# Fitting a nanobody to a MIP18 family-like protein

The target, a MIP18 family-like domain-containing protein from Paenibacillaceae, presents a chemically mixed site. Its loops and helices set prolines and hydrophobic side chains beside charged ones, so a binder has to cover nonpolar surface without stranding polar groups away from water or a partner. All structures and binding effects here are computed predictions, not laboratory measurements.

Target sequence: MNLEDRILTALEEVLDPEVGVNIVDLGLVYEVSADENGKVKIEMTLTIPECPLADEIVEQVKKTVSQLPGVKEVDVRLVWEPRWTPARMNDRAREEIRARMSAVE

Starting nanobody: QVQLVESGGGLVQAGGSLRLSCAASGFSVSEVGMAWFRRAPGKEREFVAAISASGGSTYYTDSVKGRFTISRDHAKNTVSLQMNSLRPEDTAVYYCARSFLEGMTIFEELYPYWGQGTRVTVSA

Here is the predicted structure of the unmutated complex.
């Protein structure tokens, strides 16, 4: 499994506090790249612009990825284009949300 | 049983004010994200304002920023929408919605509980 795949797997530990689902399953991670020197660039978004928890989420992403073997540097960039919509969620996120909605009934 | 009941709608002239109230039962308004949406005649329902759980963070659609204020009253278990400087384009049925999480979202499909709505008409 290459470093980029390991990064994406590790990012499944990071939850979006607005939705309570991990940022990979929500489709919030737009790009992950790693060079031969262990420099990692992550391009991601959030479900709402100007989210008050943005700095906290970015720091959690940096911390989680920095712990991986082979990672020397992590640069996280928040982007707003293309804009996130619920259509970007994968099936696991949709199932988790549906289950949570059923449980609060 | 979760219930949301909106009130405070009515007819008002442009430039006027209204305060909408959403009475919640079956849960505490301080434990989950709450929102107001609206549906204008012939249009799809759109996001208006949201408030996160007990921390009180708020988010507004651009067209209402500076004019509308969402707030919550824990003792009465209500969420309110203070609407000032009303315009004819604010005419709509306003809905209170409850999230399943503490945070805010602008997408209606992520809100499992809805009130029946209260009608606001703003005359020119």
């Amino acid at each position: 499994m290459n470093l980029e795949d390991r990064i994406l797997t590790a990012l499944e530990e990071v939850l979006d506090p607005e939705v309570g689902v991990n940022i990979v399953d929500l489709g919030l991670v737009y790009e992950v790249s790693a060079d031969e020197n262990g420099k990692v660039k992550i391009e991601m978004t959030l479900t709402i612009p100007e989210c008050p928890l943005a700095d906290e989420i970015v720091e959690q992403v940096k911390k989680t990825v920095s712990q991986l073997p082979g990672v020397k540097e992590v640069d996280v960039r928040l982007v707003w284009e293309p804009r996130w919509t619920p259509a970007r969620m994968n099936d696991r996120a949709r199932e988790e949300i549906r289950a949570r909605m059923s449980a609060v009934e | 049983q979760v219930q949301l009941v909106e009130s405070g709608g009515g007819l008002v002239q442009a430039g006027g004010s209204l305060r909408l109230s959403c009475a919640a039962s079956g849960f505490s308004v301080s434990e989950v994200g709450m929102a107001w949406f609206r549906r204008a005649p012939g249009k799809e329902r759109e996001f208006v304002a949201a408030i996160s759980a007990s921390g009180g963070s708020t988010y507004y659609t651009d067209s209402v920023k500076g004019r509308f204020t969402i707030s919550r009253d824990h003792a009465k278990n209500t969420v309110s929408l203070q609407m000032n400087s009303l315009r004819p384009e604010d005419t709509a049925v306003y809905y209170c919605a409850r999230s399943f999480l503490e945070g805010m979202t602008i997408f209606e499909e992520l809100y499992p509980y809805w009130g029946q709505g209260t009608r606001v008409t703003v005359s020119a």

Residues are numbered sequentially along each chain, not by an antibody scheme. Each mutant is built from and compared with the parent, the best design so far.

## F100L

F100, in the nanobody's CDR3 loop, rests against the target's helical residues I97, R100, M101 and V104. With leucine here, the mutant runs about level with the parent in silico and is not kept. L100 retains these contacts except I97, while binder Y113 stops packing against target E105. A smaller hydrophobic side chain apparently does most of the same job.

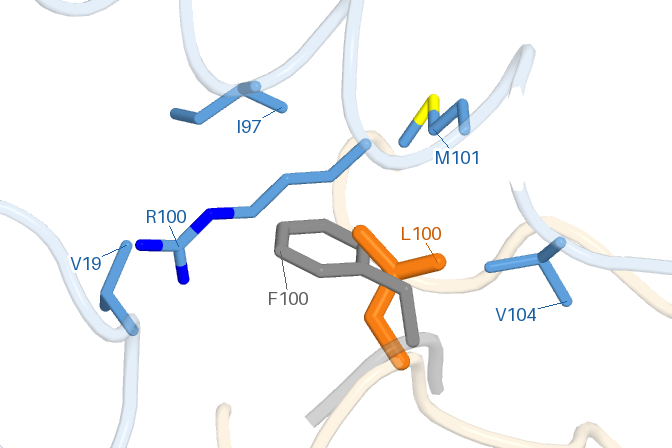
F100L beside target I97, R100, M101 and V104, with the old side chain gray, the new one orange and target residues blue. Dashes in these pictures mark polar contacts in a single prediction; the text follows the consensus of the predictions, so the two can differ.

## G103Y

G103 in CDR3 only grazes target P17 and E18. The tyrosine mutant underperforms in silico, and its position on the target is uncertain. There may be too little room for a ring, or the loop may need a backbone shape that glycine adopts easily.

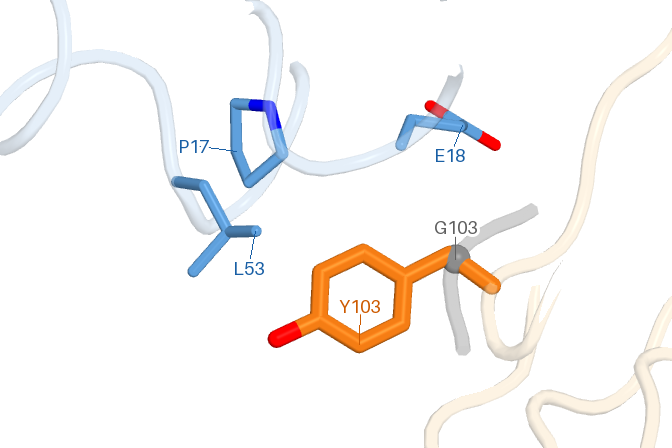
G103Y near target P17, E18 and L53.

## M104P+I106G

In CDR3, M104 makes a backbone hydrogen bond to target E18 and lies against I48 and P52, while binder I106 brushes target I48 and R83. The double mutant comes out behind in the prediction, without a reliable bound arrangement. Proline lacks a backbone NH and glycine adds flexibility, so either substitution could disturb the loop.

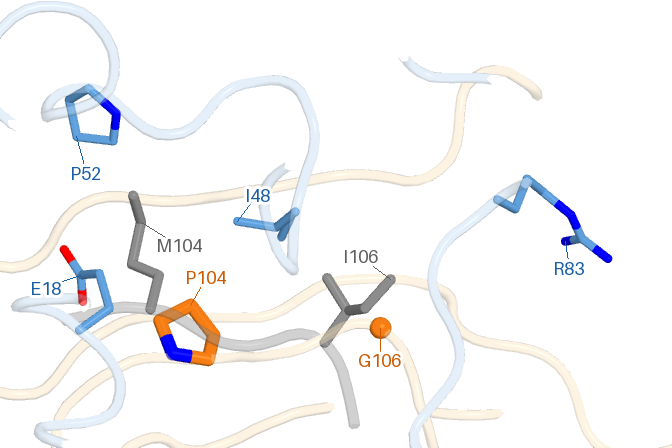
M104P+I106G with target E18, I48, P52 and R83.

## T105L

T105 in CDR3 makes only glancing contact with target I48. The leucine mutant outperforms the parent in silico and takes its place.

L105 lightly touches target E18 and V19. Elsewhere, binder L110 gains contact with target P86, while binder Y113 loses its packing against target V104 and its hydrogen bonds to the backbone of V104 and E105. Leucine may suit nonpolar V19, but these mixed changes do not clearly explain the gain.

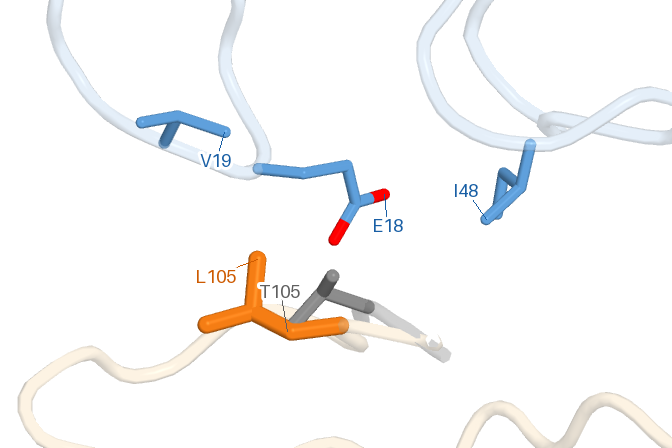
T105L among target E18, V19 and I48.

## Y59N

Y59, in CDR2, lies against target P49 and E50. Asparagine puts the mutant far behind in the prediction, and no dependable complex emerges. Aromatic rings pack well against proline, and a short polar amide probably cannot replace that surface.

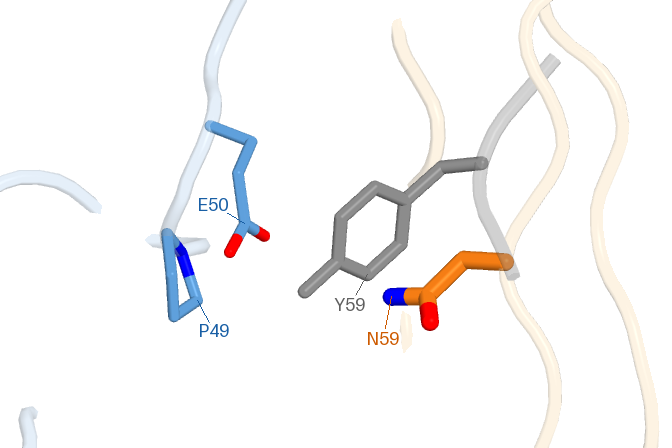
Y59N next to target P49 and E50.

## E109R

E109 in CDR3 contacts target P86, and arginine reverses its charge. This mutant underperforms badly in silico and cannot be placed with confidence. E109 has no salt bridge to the target, so the cause may be arginine's bulk or altered electrostatics within the nanobody.

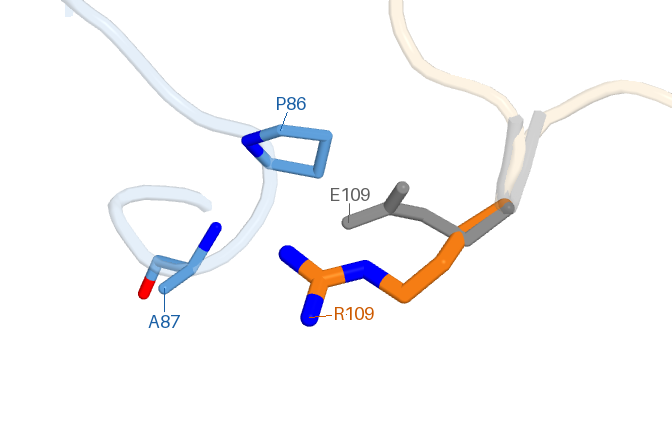
E109R, overlaid on the parent's pose, near target P86 and A87.

## Y111S

Y111 in CDR3 has no consistent contact with the target. With serine, the design comes out far behind in the prediction, its binding geometry unresolved. Interface contacts do not explain this; the ring may support the shape of CDR3 from within.

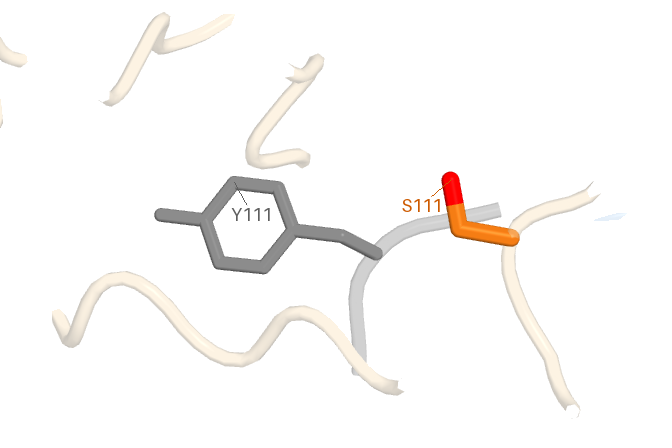
Y111S overlaid on the parent's pose, with no target residue close enough to draw.

## L101G+F107Y

Within CDR3, L101 touches target V19, and F107 lies along target W84, T85 and P86. Together the substitutions outperform the parent by a wide margin in silico, and both are carried forward.

Y107 keeps the ring's contacts and adds a hydrogen bond to the W84 backbone, while G101 makes no lasting contact. Binder M104 and Y113 gain packing against target E18 and V104, respectively. Tyrosine's hydroxyl is a plausible cause, since it can satisfy a backbone polar group without sacrificing aromatic surface. Glycine might also let the loop settle, however, and the pair cannot separate these effects.

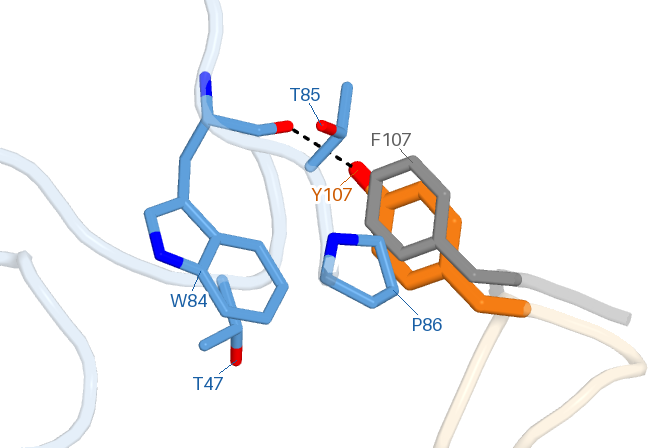
F107Y with target T47, W84, T85 and P86.

## P112E

P112 in CDR3 sits against target M101. Glutamate leaves the mutant behind the parent in the prediction. E112 still reaches M101, and binder F100 gains target V19, so lost contacts are not the explanation. Proline's rigidity may matter, or a charge may sit poorly beside methionine.

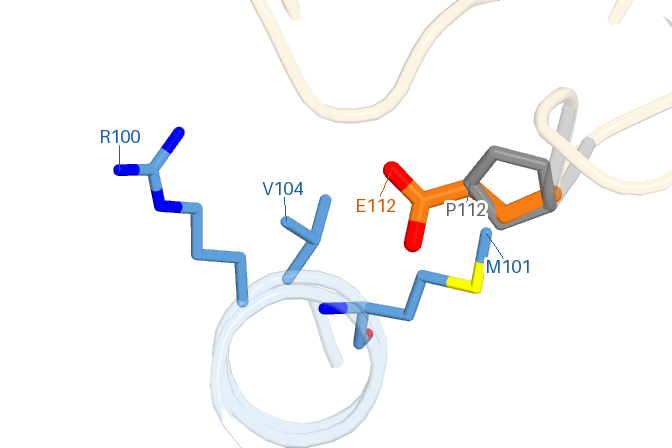
P112E near target R100, M101 and V104.

## R98I+Y107V

R98, at the base of CDR3, touches target V104, while binder Y107 covers target W84 through P86 and hydrogen-bonds to the W84 backbone. In silico, the mutant underperforms heavily and has no trustworthy placement. Valine has neither tyrosine's reach nor its hydroxyl, though losing the arginine could also contribute.

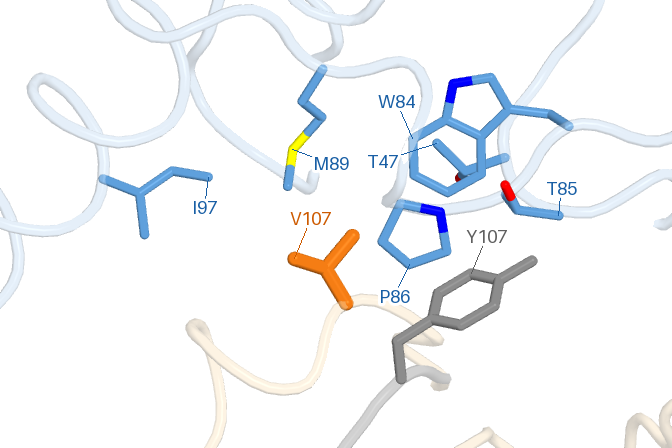
Y107V amid target residues including W84, T85 and P86.

## L105R+I106R

In the current parent, CDR3 residues L105 and I106 nestle against target V19 and I48, respectively. The arginine pair comes out far behind in the prediction, with no convincing complex. Covering nonpolar side chains with charged ones probably costs hydration, even with acidic target residues nearby, but neither substitution can be blamed individually.

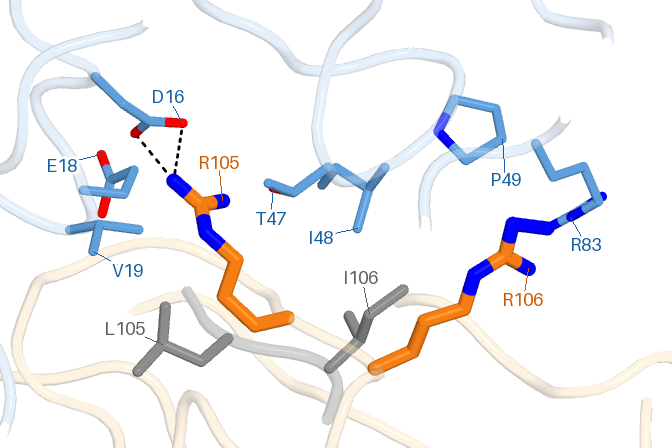
L105R+I106R with target residues including D16, E18, V19, I48 and R83.

## G103E+Y111W

In CDR3, G103 skims target P17 and E18, and Y111 now just reaches target M101. Enlarging both gives a mutant that greatly underperforms in silico and lacks a well-defined pose. Glutamate could crowd the site or repel E18, and tryptophan may not fit the space that tyrosine fills.

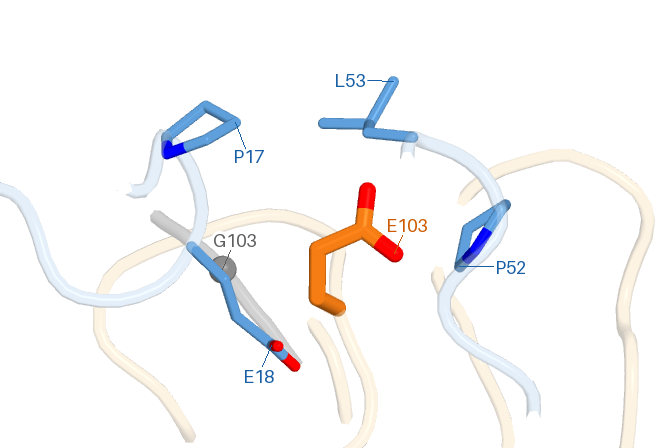
G103E beside target P17, E18, P52 and L53.

## Y113I

Y113, at the end of CDR3, leans on target V104 and hydrogen-bonds to its backbone. The isoleucine mutant comes out ahead in the prediction and becomes the parent.

I113 packs against target E105, and neighbouring binder P112 picks up V104. A more compact side chain may let this end of the loop fit better, outweighing the lost hydrogen bond.

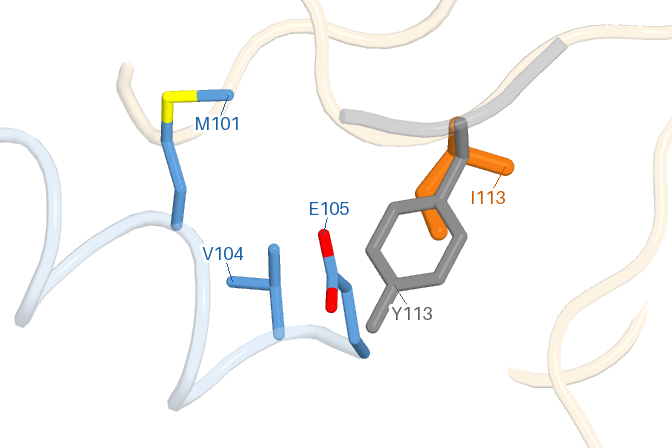
Y113I alongside target M101, V104 and E105.

## Y107M

Binder Y107, with its hydrogen bond to target W84 and its packing across W84, T85 and P86, now changes alone. Methionine sends the design far behind in the prediction.

M107 retains only P86. Binder Y59 loses a hydrogen bond to the target P49 backbone and binder E109 loses P86, although binder F100 and L105 gain target V19 and E18, respectively. A flexible hydrophobic chain seems a poor replacement for a flat ring bearing a hydroxyl.

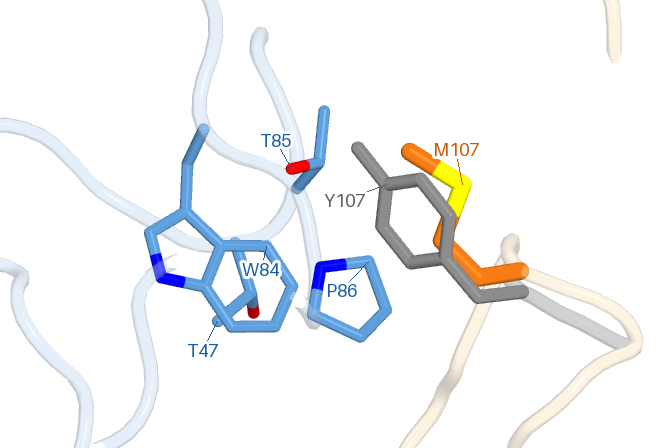
Y107M with target T47, W84, T85 and P86.

## E109T+Y111H

Binder E109 rests on target P86, and binder Y111 has marginal contact with target M101. The combination underperforms sharply in silico, leaving the pose in doubt. Shorter side chains may weaken packing at P86 or support within CDR3. Both positions were sensitive when changed singly, but their shares here are unknown.

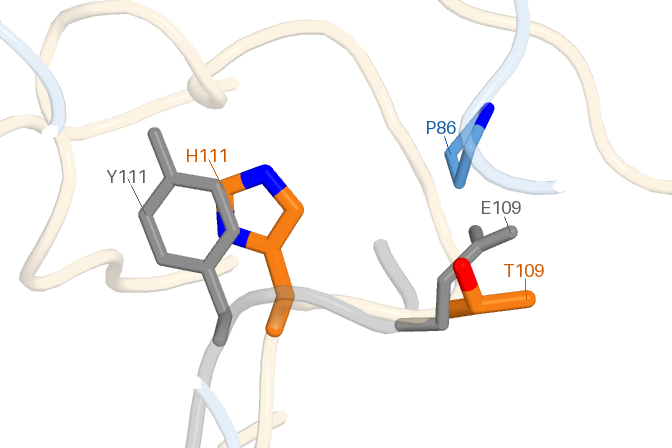
E109T+Y111H near target P86.

## F100W+I113Y

Binder F100 lies against target I97, R100 and M101, and binder I113 touches target E105. Enlarging the first and restoring tyrosine at the second puts the mutant far behind in the prediction.

W100 contacts target V19 and R100, giving up I97 and M101. Y113 packs against target V104 and hydrogen-bonds to the backbone of V104 and E105. Binder R98 loses V104, while binder L110 gains I97. Tryptophan may be too large for the helical patch, but the earlier comparison at position 113 suggests that tyrosine shares the cost.

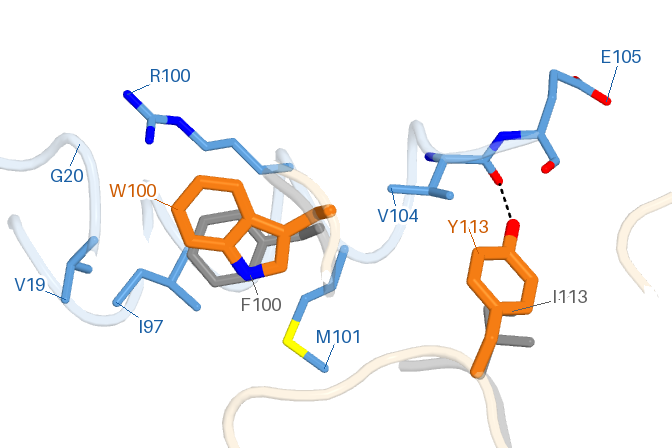
F100W+I113Y with target residues including V19, I97, R100, M101, V104 and E105.

## L101G+T105L+F107Y+Y113I

The best design overall carries these four substitutions. It far outperforms the starting nanobody in silico, and its interface is predicted with confidence.

Final nanobody: QVQLVESGGGLVQAGGSLRLSCAASGFSVSEVGMAWFRRAPGKEREFVAAISASGGSTYYTDSVKGRFTISRDHAKNTVSLQMNSLRPEDTAVYYCARSFGEGMLIYEELYPIWGQGTRVTVSA

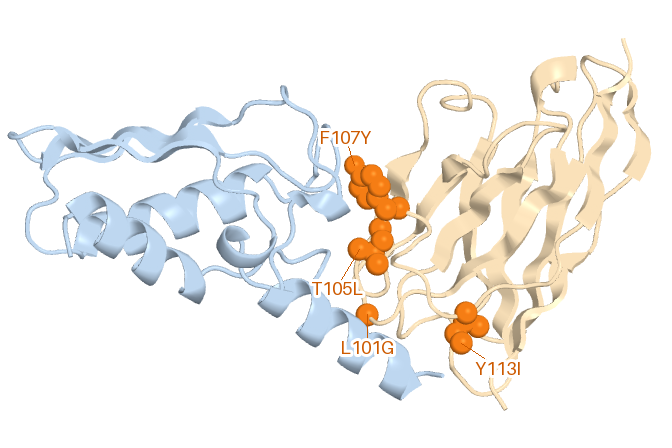
The final complex, with the target pale blue, the binder pale orange and side chains that differ from the start as orange spheres.

## What this target wants from a binder

The predictions favor tyrosines against the target's proline-containing loops: binder Y107 along W84 to P86, and binder Y59 against I48 and P49. Each combines packing with a hydrogen bond to the target backbone. Framework K65 adds a salt bridge to target E50, though no mutant tests it.

Nonpolar side chains carry much of the rest. Binder M104, L105 and I106 cover target V19, I48 and P52, with M104 also making a backbone hydrogen bond to target E18. Against the helical patch, binder position 100 accepts phenylalanine or leucine, proline is favored over glutamate at 112, and isoleucine over tyrosine at 113.

The predictions also favor keeping binder G103, E109 and Y111, despite their sparse contacts. They argue against removing the rings at 59 and 107 and, less certainly because the substitutions come in pairs, against arginines at 105 and 106 or tryptophan at 100.